# Shaping a minibinder against an ArsR/SmtB transcription factor

A tryptophan stood out at this site, lying between a nonpolar patch and a helix lined with leucines and charged side chains. It belonged to the target, an ArsR/SmtB family transcription factor from an unclassified Thalassospira. Nothing was measured in a lab: every structure and outcome here was computed.

Target sequence: MIENHIFKALADPTRRTIFEKLATAPRMNASTLRTGMEISQPAMSQHLAVLRQAKLIREDRQGRFVYYEVDPEGFGVIAQWVTKYRTYWPERIDALKATLKDMDQ

Starting 80-residue binder: GESEEERRRRYRRVLLALLFLLIEDKVFEAKENGDDDALEEARSYAKKGIEINRGHLDDEFLEFFEEVLERIEKVIRRRR

Co-folded model of the target and the binder:
């Protein structure tokens, strides 16, 4: 399913960090994305490819420079899914808090 | 169209919702399997939610990540 493909792409902690950076800031090139991350350039390229194939990010080419940004198509799928379950959020939040309280016993 | 500000707000809200789901999954793993690493991951996601929400008025998640982080840290301290 589409959501399973997206969640598989975000299962990796490094890919989640990349996605968070792009979701909260303007477009960036790969070098800027690597700032503060302990990964090689080839590893970053592979992570970006996985995120791009999942349609979570897209390339914006300007001459010889490549910039990345959130892809509205993949984010649209996630946004629809989140909106579909919005009426259940208060109950899920309460259930999570209760679970954590039980674990503190 | 959607303005740039509206688009960034929408992206932020979706990201915060995903962090909630990841926290849910990891807390469940920690409870069911006794997996302390899963609990540390949940703590990390809660901290990220607080950071992303900093300086923004997103009422759906404003208190959630702070309260959940406090509870997760309390559980971690008891397991030490």
């Amino acid at each position: 399913m589409i959501e399973n493909h997206i969640f598989k792409a975000l299962a990796d902690p490094t890919r989640r960090t990349i996605f968070e950076k792009l979701a909260t800031a303007p477009r960036m090139n790969a070098s800027t994305l690597r700032t503060g991350m302990e990964i090689s350039q080839p590893a970053m390229s592979q992570h970006l490819a996985v995120l791009r194939q999942a349609k979570l990010i897209r390339e914006d080419r300007q001459g010889r420079f490549v910039y990345y940004e959130v892809d509205p198509e993949g984010f649209g799928v996630i946004a629809q899914w989140v909106t579909k379950y919005r009426t259940y959020w208060p109950e899920r939040i309460d259930a999570l808090k209760a679970t954590l309280k039980d674990m503190d016993q | 169209g959607e303005s740039e500000e509206e688009r960034r707000r929408r992206y932020r809200r979706v990201l915060l919702a995903l962090l909630f789901l990841l926290i849910e999954d990891k807390v469940f793993e920690a409870k069911e399997n006794g997996d302390d690493d899963a609990l540390e991951e949940a703590r990390s996601y809660a901290k990220k939610g607080i950071e992303i929400n900093r300086g923004h008025l997103d009422d759906e998640f404003l208190e959630f990540f702070e309260e959940v982080l406090e509870r997760i840290e309390k559980v971690i301290r008891r397991r030490r």

The binder's first helix lay across target Phe75, Ile78 and that tryptophan, Trp89. Its second helix reached target Arg16 and Glu20, and its third followed the target from Ile93 to Asp104.

## 1. Arg12 to Leu

Swapping Arg12 to Leu probably left the binder holding the target more tightly, according to the prediction. The arginine, on the first helix, had no steady partner, whereas leucine settled against target Ala23 and Thr24, a small surface that seemed to suit a nonpolar side chain. Binder His56 also gained a hydrogen bond to target Glu20. This design became the running best.

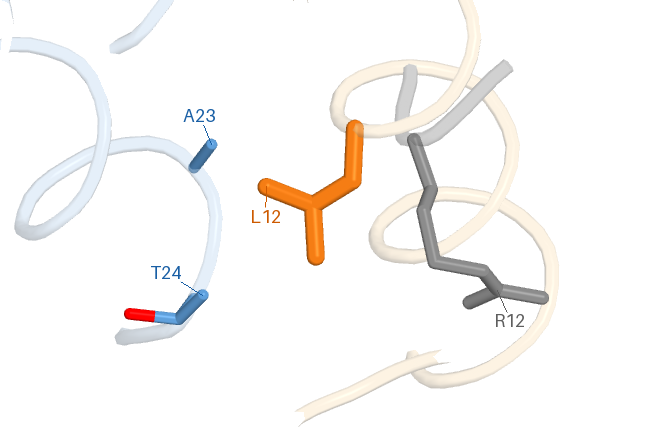
Arg12 to Leu beside target Ala23 and Thr24, with the old side chain gray, the new one orange and target residues blue. Here and below, any dashes link polar atoms that lie close in one sampled model; the description keeps to bonds found in a majority of the models.

## 2. Lys74 to Arg

Think of Lys74 to Arg as a neutral swap for predicted binding. The third-helix lysine only grazed target Asp104, while arginine formed a salt bridge with it. Water competes for such charges, which may explain the lack of gain. Lys74 stayed.

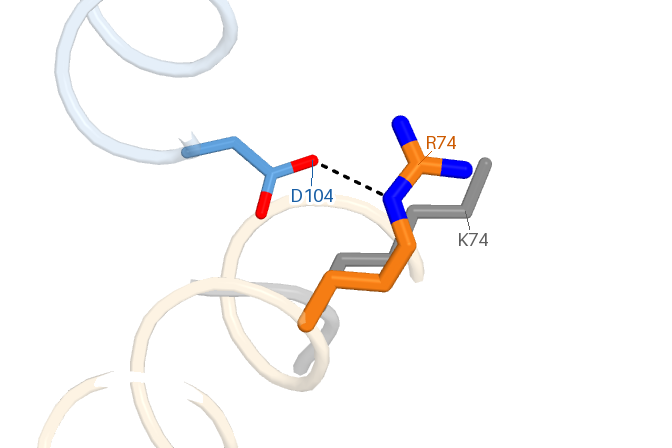
Lys74 to Arg beside target Asp104.

## 3. Leu21 to Ile

Introducing Leu21 to Ile brought no real shift in modelled binding. From the first helix, both isomers rested against target Phe7 and Trp81, and isoleucine also reached target Tyr85. Either shape apparently served this aromatic patch, and Leu21 was retained.

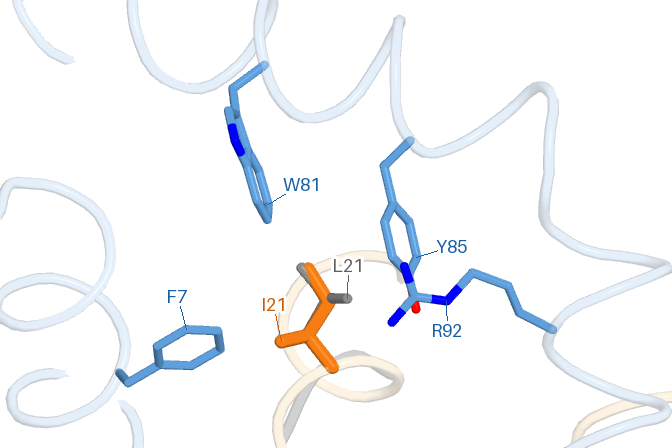
Leu21 to Ile with target Phe7, Trp81, Tyr85 and Arg92.

## 4. Leu22 to Met

If tested, Leu22 to Met would be expected to come out far ahead of the running best. This first-helix position met target Phe7 and Leu10 before and after, so its partners alone did not explain the gain. Perhaps flexible methionine let the surfaces settle together: binder Asp25, Tyr45 and Lys48 picked up contacts with target Phe7, Ala11 and Arg16, respectively. Met22 was carried forward with Leu12.

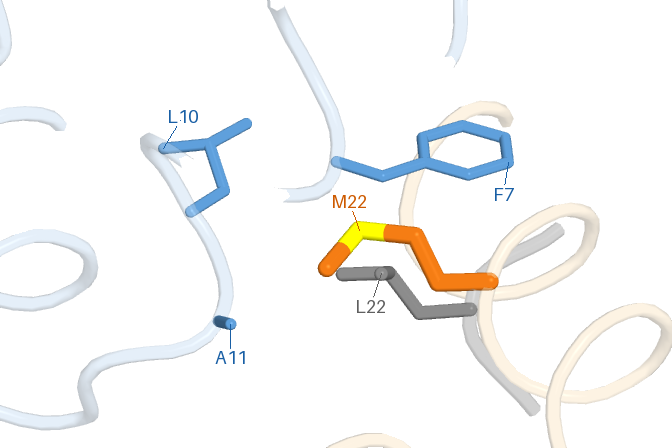
Leu22 to Met with target Phe7, Leu10 and Ala11.

## 5. Glu24 to Phe

Glu24 to Phe probably left the binder gripping far less tightly, as modelled. The first-helix glutamate had formed a salt bridge with target Arg92. The ring still leaned on that arginine but could not balance its charge, a likely cause of the drop. Binder Phe20 also lost target Leu96. The swap was discarded.

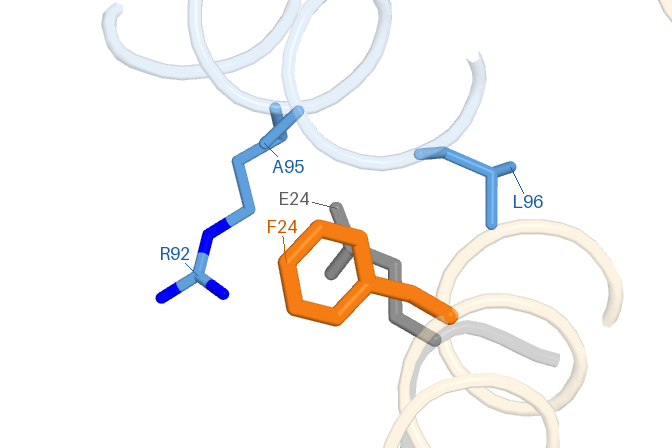
Glu24 to Phe with target Arg92, Ala95 and Leu96.

## 6. Lys31 to Arg

Lys31 to Arg was best read as neutral for computed binding. Lysine, late in the first helix, lay against target Met103. Arginine kept the charge and that contact and added target Thr99, to no evident benefit. The running best stood.

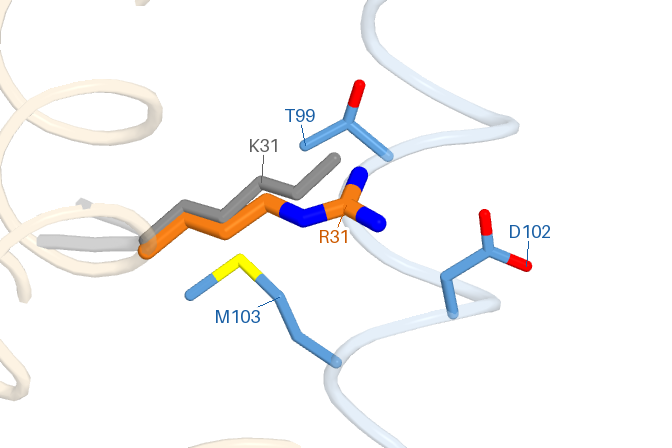
Lys31 to Arg with target Thr99, Asp102 and Met103.

## 7. Ile52 to Asn

With Ile52 to Asn came a steep decline in predicted binding. Both side chains only brushed target Glu20 from the second helix, so direct contact offered no explanation. However, binder Leu12, Leu15 and Leu18 lost target Thr24, Phe19 and Ile6, respectively, suggesting that the nonpolar isoleucine had helped position the first helix. Ile52 stayed.

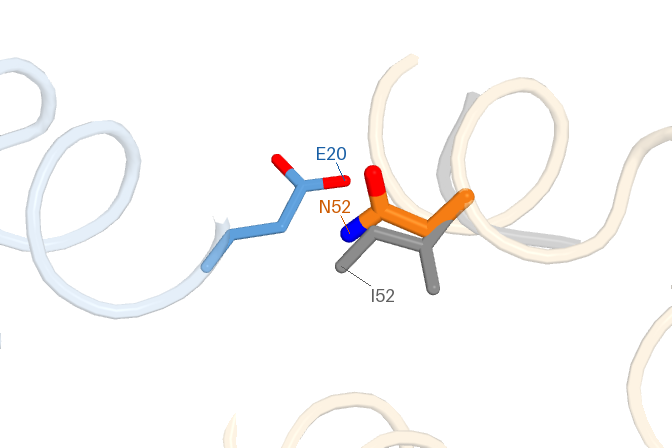
Ile52 to Asn beside target Glu20.

## 8. Leu15 to Asn

Put to a test, Leu15 to Asn would be expected to fall far behind the running best. Leucine had nestled against target Phe19 from the first helix; asparagine merely skimmed target Glu20 and Thr24. Binder Arg8 and Leu12 also came away from target Thr24. A polar amide was presumably a poor match for the phenyl ring, and the swap was dropped.

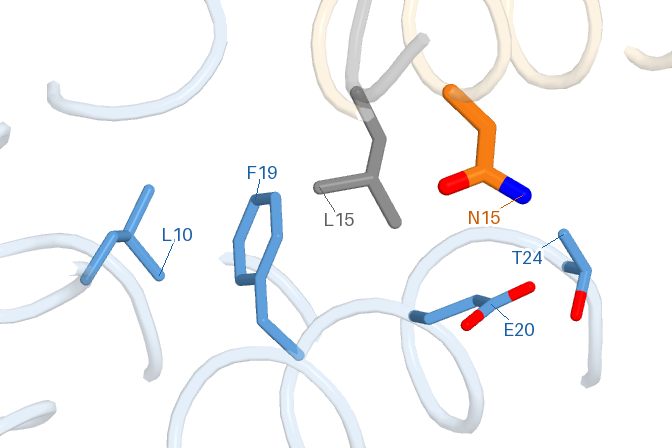
Leu15 to Asn with target Leu10, Phe19, Glu20 and Thr24.

## 9. Ile72 to Ala

By the prediction, Ile72 to Ala probably loosened the binder's hold. The third-helix isoleucine had pressed against target Leu100, which alanine could hardly reach, so lost nonpolar packing was the likely cost. Binder Arg71 also gave up its hydrogen bond to the backbone of target Lys97. Ile72 was kept.

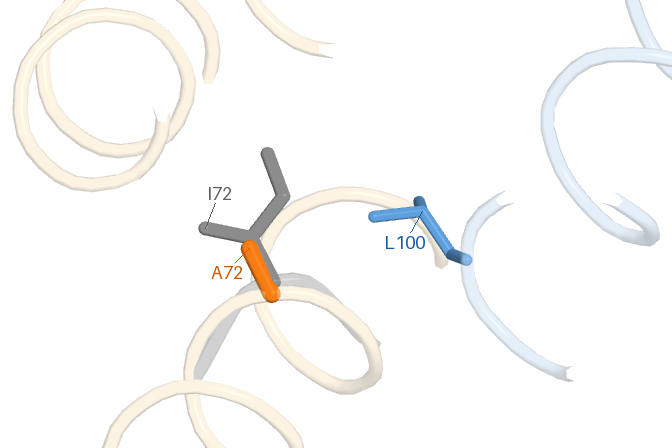
Ile72 to Ala beside target Leu100.

## 10. Glu67 to Ser

Think of Glu67 to Ser as neither upgrade nor downgrade to modelled binding. On the third helix, packing and a salt bridge with target Lys97 gave way to a hydrogen bond. Binder Arg71 again lost its bond to that lysine's backbone, suggesting that this loss alone had not caused the previous decline. The running best was unchanged.

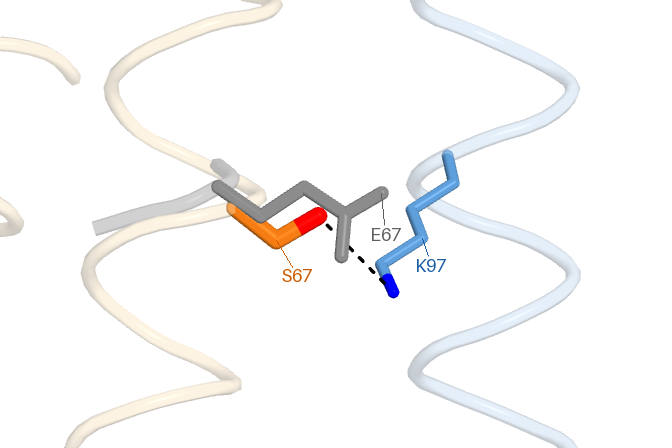
Glu67 to Ser beside target Lys97.

## 11. Leu15 to Phe

Introducing Leu15 to Phe gave an improvement in predicted binding. Where leucine had met target Phe19, the larger ring also lay against target Leu10, Arg16 and Glu20. It seemed to fill the space more fully while keeping the nonpolar character that asparagine had lacked. Phe15 joined Leu12 and Met22 in the running best.

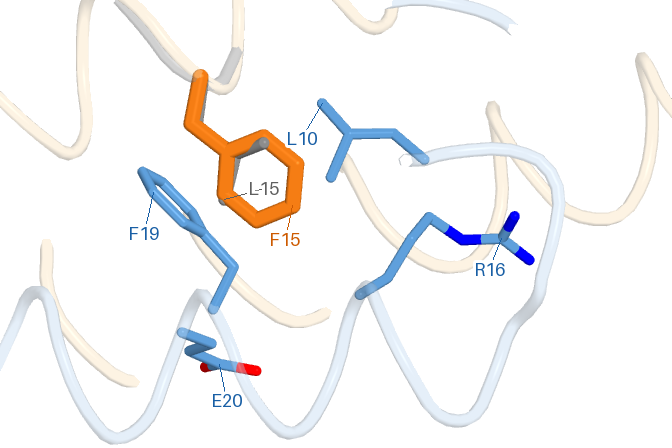
Leu15 to Phe with target Leu10, Arg16, Phe19 and Glu20.

## 12. Phe15 to Asp

If tested, Phe15 to Asp would be expected to trail the running best by a wide margin. The complex could not be modelled with confidence, leaving aspartate's contacts unknown. Plausibly, a short, charged side chain could not replace the ring against target Leu10 and Phe19, and target Glu20 may have repelled it. Phe15 stayed.

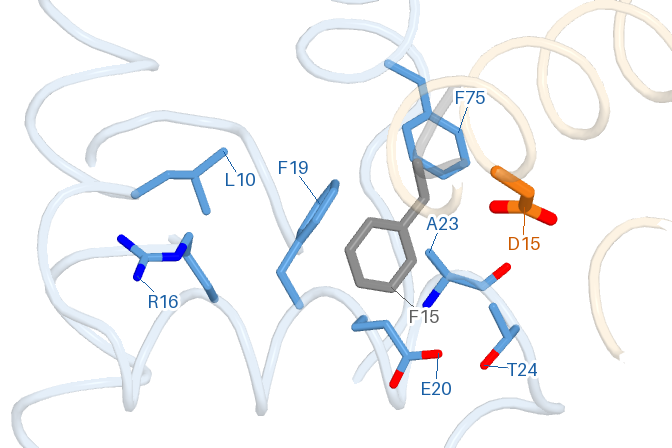
Phe15 to Asp with target residues including Leu10, Arg16, Phe19 and Glu20.

## 13. Ala17 to Gln

Ala17 to Gln probably left the binder holding about as tightly, as computed. Both residues touched target Val82 and Trp89 from the first helix, so there appeared to be room for a longer, polar side chain but no reward for it. Ala17 remained.

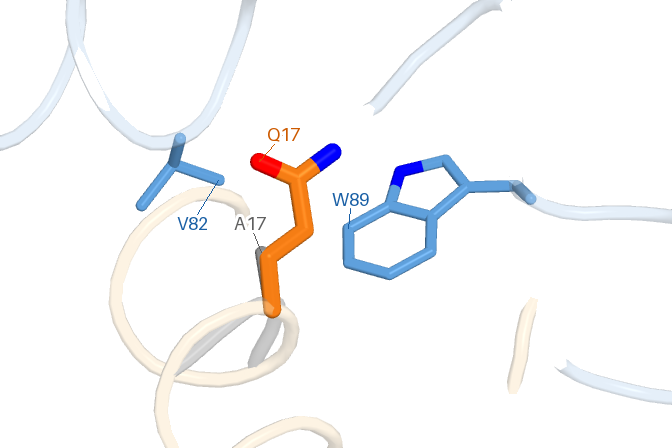
Ala17 to Gln with target Val82 and Trp89.

## 14. Leu18 to Ile

Leu18 to Ile amounted to a neutral swap for predicted binding. In the middle of the first helix, isoleucine kept target Ile6 and Ile78 while exchanging target Val82 for Phe7 and Leu10. One set of nonpolar contacts seemingly offset the other, and Leu18 was retained.

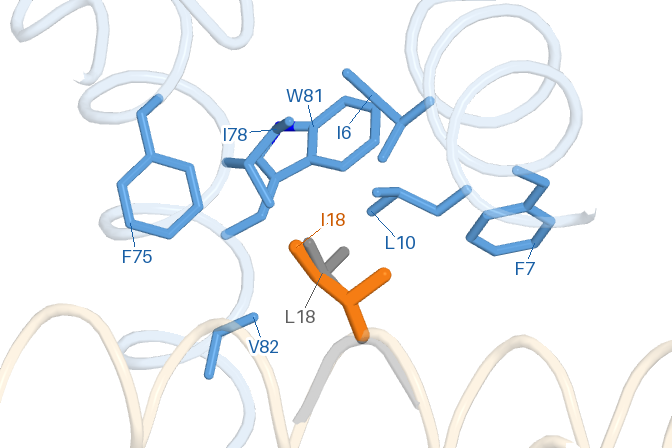
Leu18 to Ile with target residues including Ile6, Phe7, Leu10, Ile78 and Val82.

## 15. Lys74 to Arg

Introducing Lys74 to Arg, now alongside Met22 and Phe15, produced no clear shift in modelled binding. A glancing contact with target Asp104 again became a salt bridge, and binder Arg78 gained a hydrogen bond to the backbone of target Gln105. Polar contacts at the target's very end appeared to add little. The swap was left out.

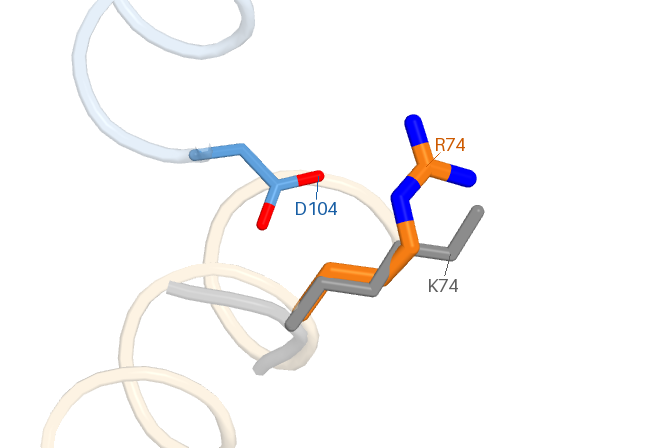
Lys74 to Arg next to target Asp104.

## 16. Lys31 to Ser

In a test, Lys31 to Ser would be expected to come out level with the running best. Serine touched target Met103, as lysine and arginine had, so neither length nor positive charge seemed important here. Lys31 stayed.

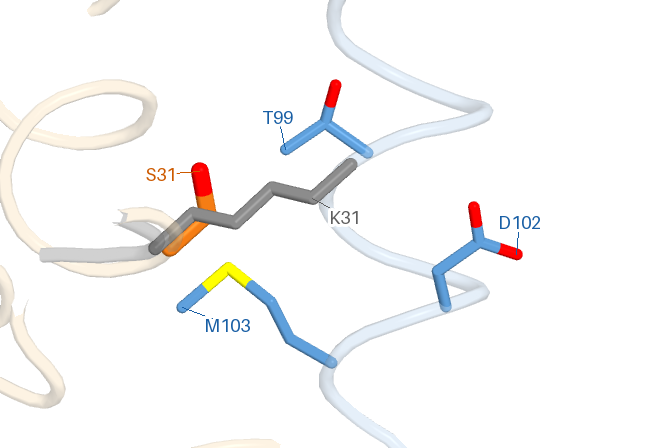
Lys31 to Ser with target Thr99, Asp102 and Met103.

## The resulting binder

The overall best was design 11, combining Arg12 to Leu, Leu22 to Met and Leu15 to Phe. It was predicted to bind far better than the start, with a confidently modelled interface.

Final sequence: GESEEERRRRYLRVFLALLFLMIEDKVFEAKENGDDDALEEARSYAKKGIEINRGHLDDEFLEFFEEVLERIEKVIRRRR

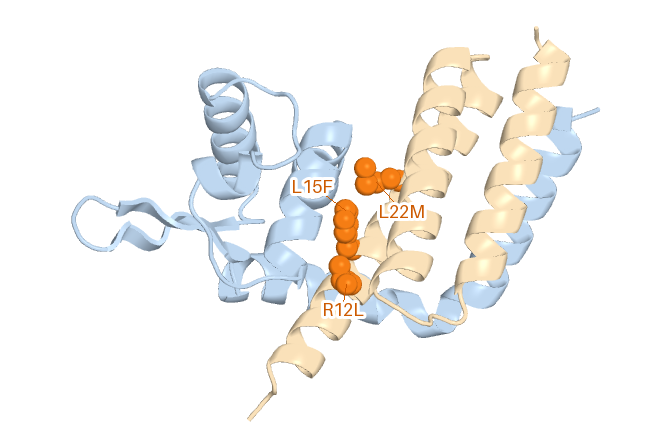
The whole final complex, with the target pale blue, the binder pale orange and side chains that differ from the start as orange spheres.

The predictions favored a nonpolar face on the binder's first helix: leucine at 12 against target Thr24, phenylalanine at 15 against target Leu10 and Phe19, and methionine at 22 against target Phe7 and Leu10. Either leucine or isoleucine served at binder positions 18 and 21. The predictions also favored keeping binder Glu24 paired with target Arg92, binder Ile72 against target Leu100, and binder Ile52, perhaps as internal support.

The swaps tried at binder positions 17, 31, 67 and 74 made little computed difference. What the predictions argued against was a small polar or acidic residue at 15, a phenyl ring in place of the acid at 24, a polar amide at 52, and trimming 72 to alanine.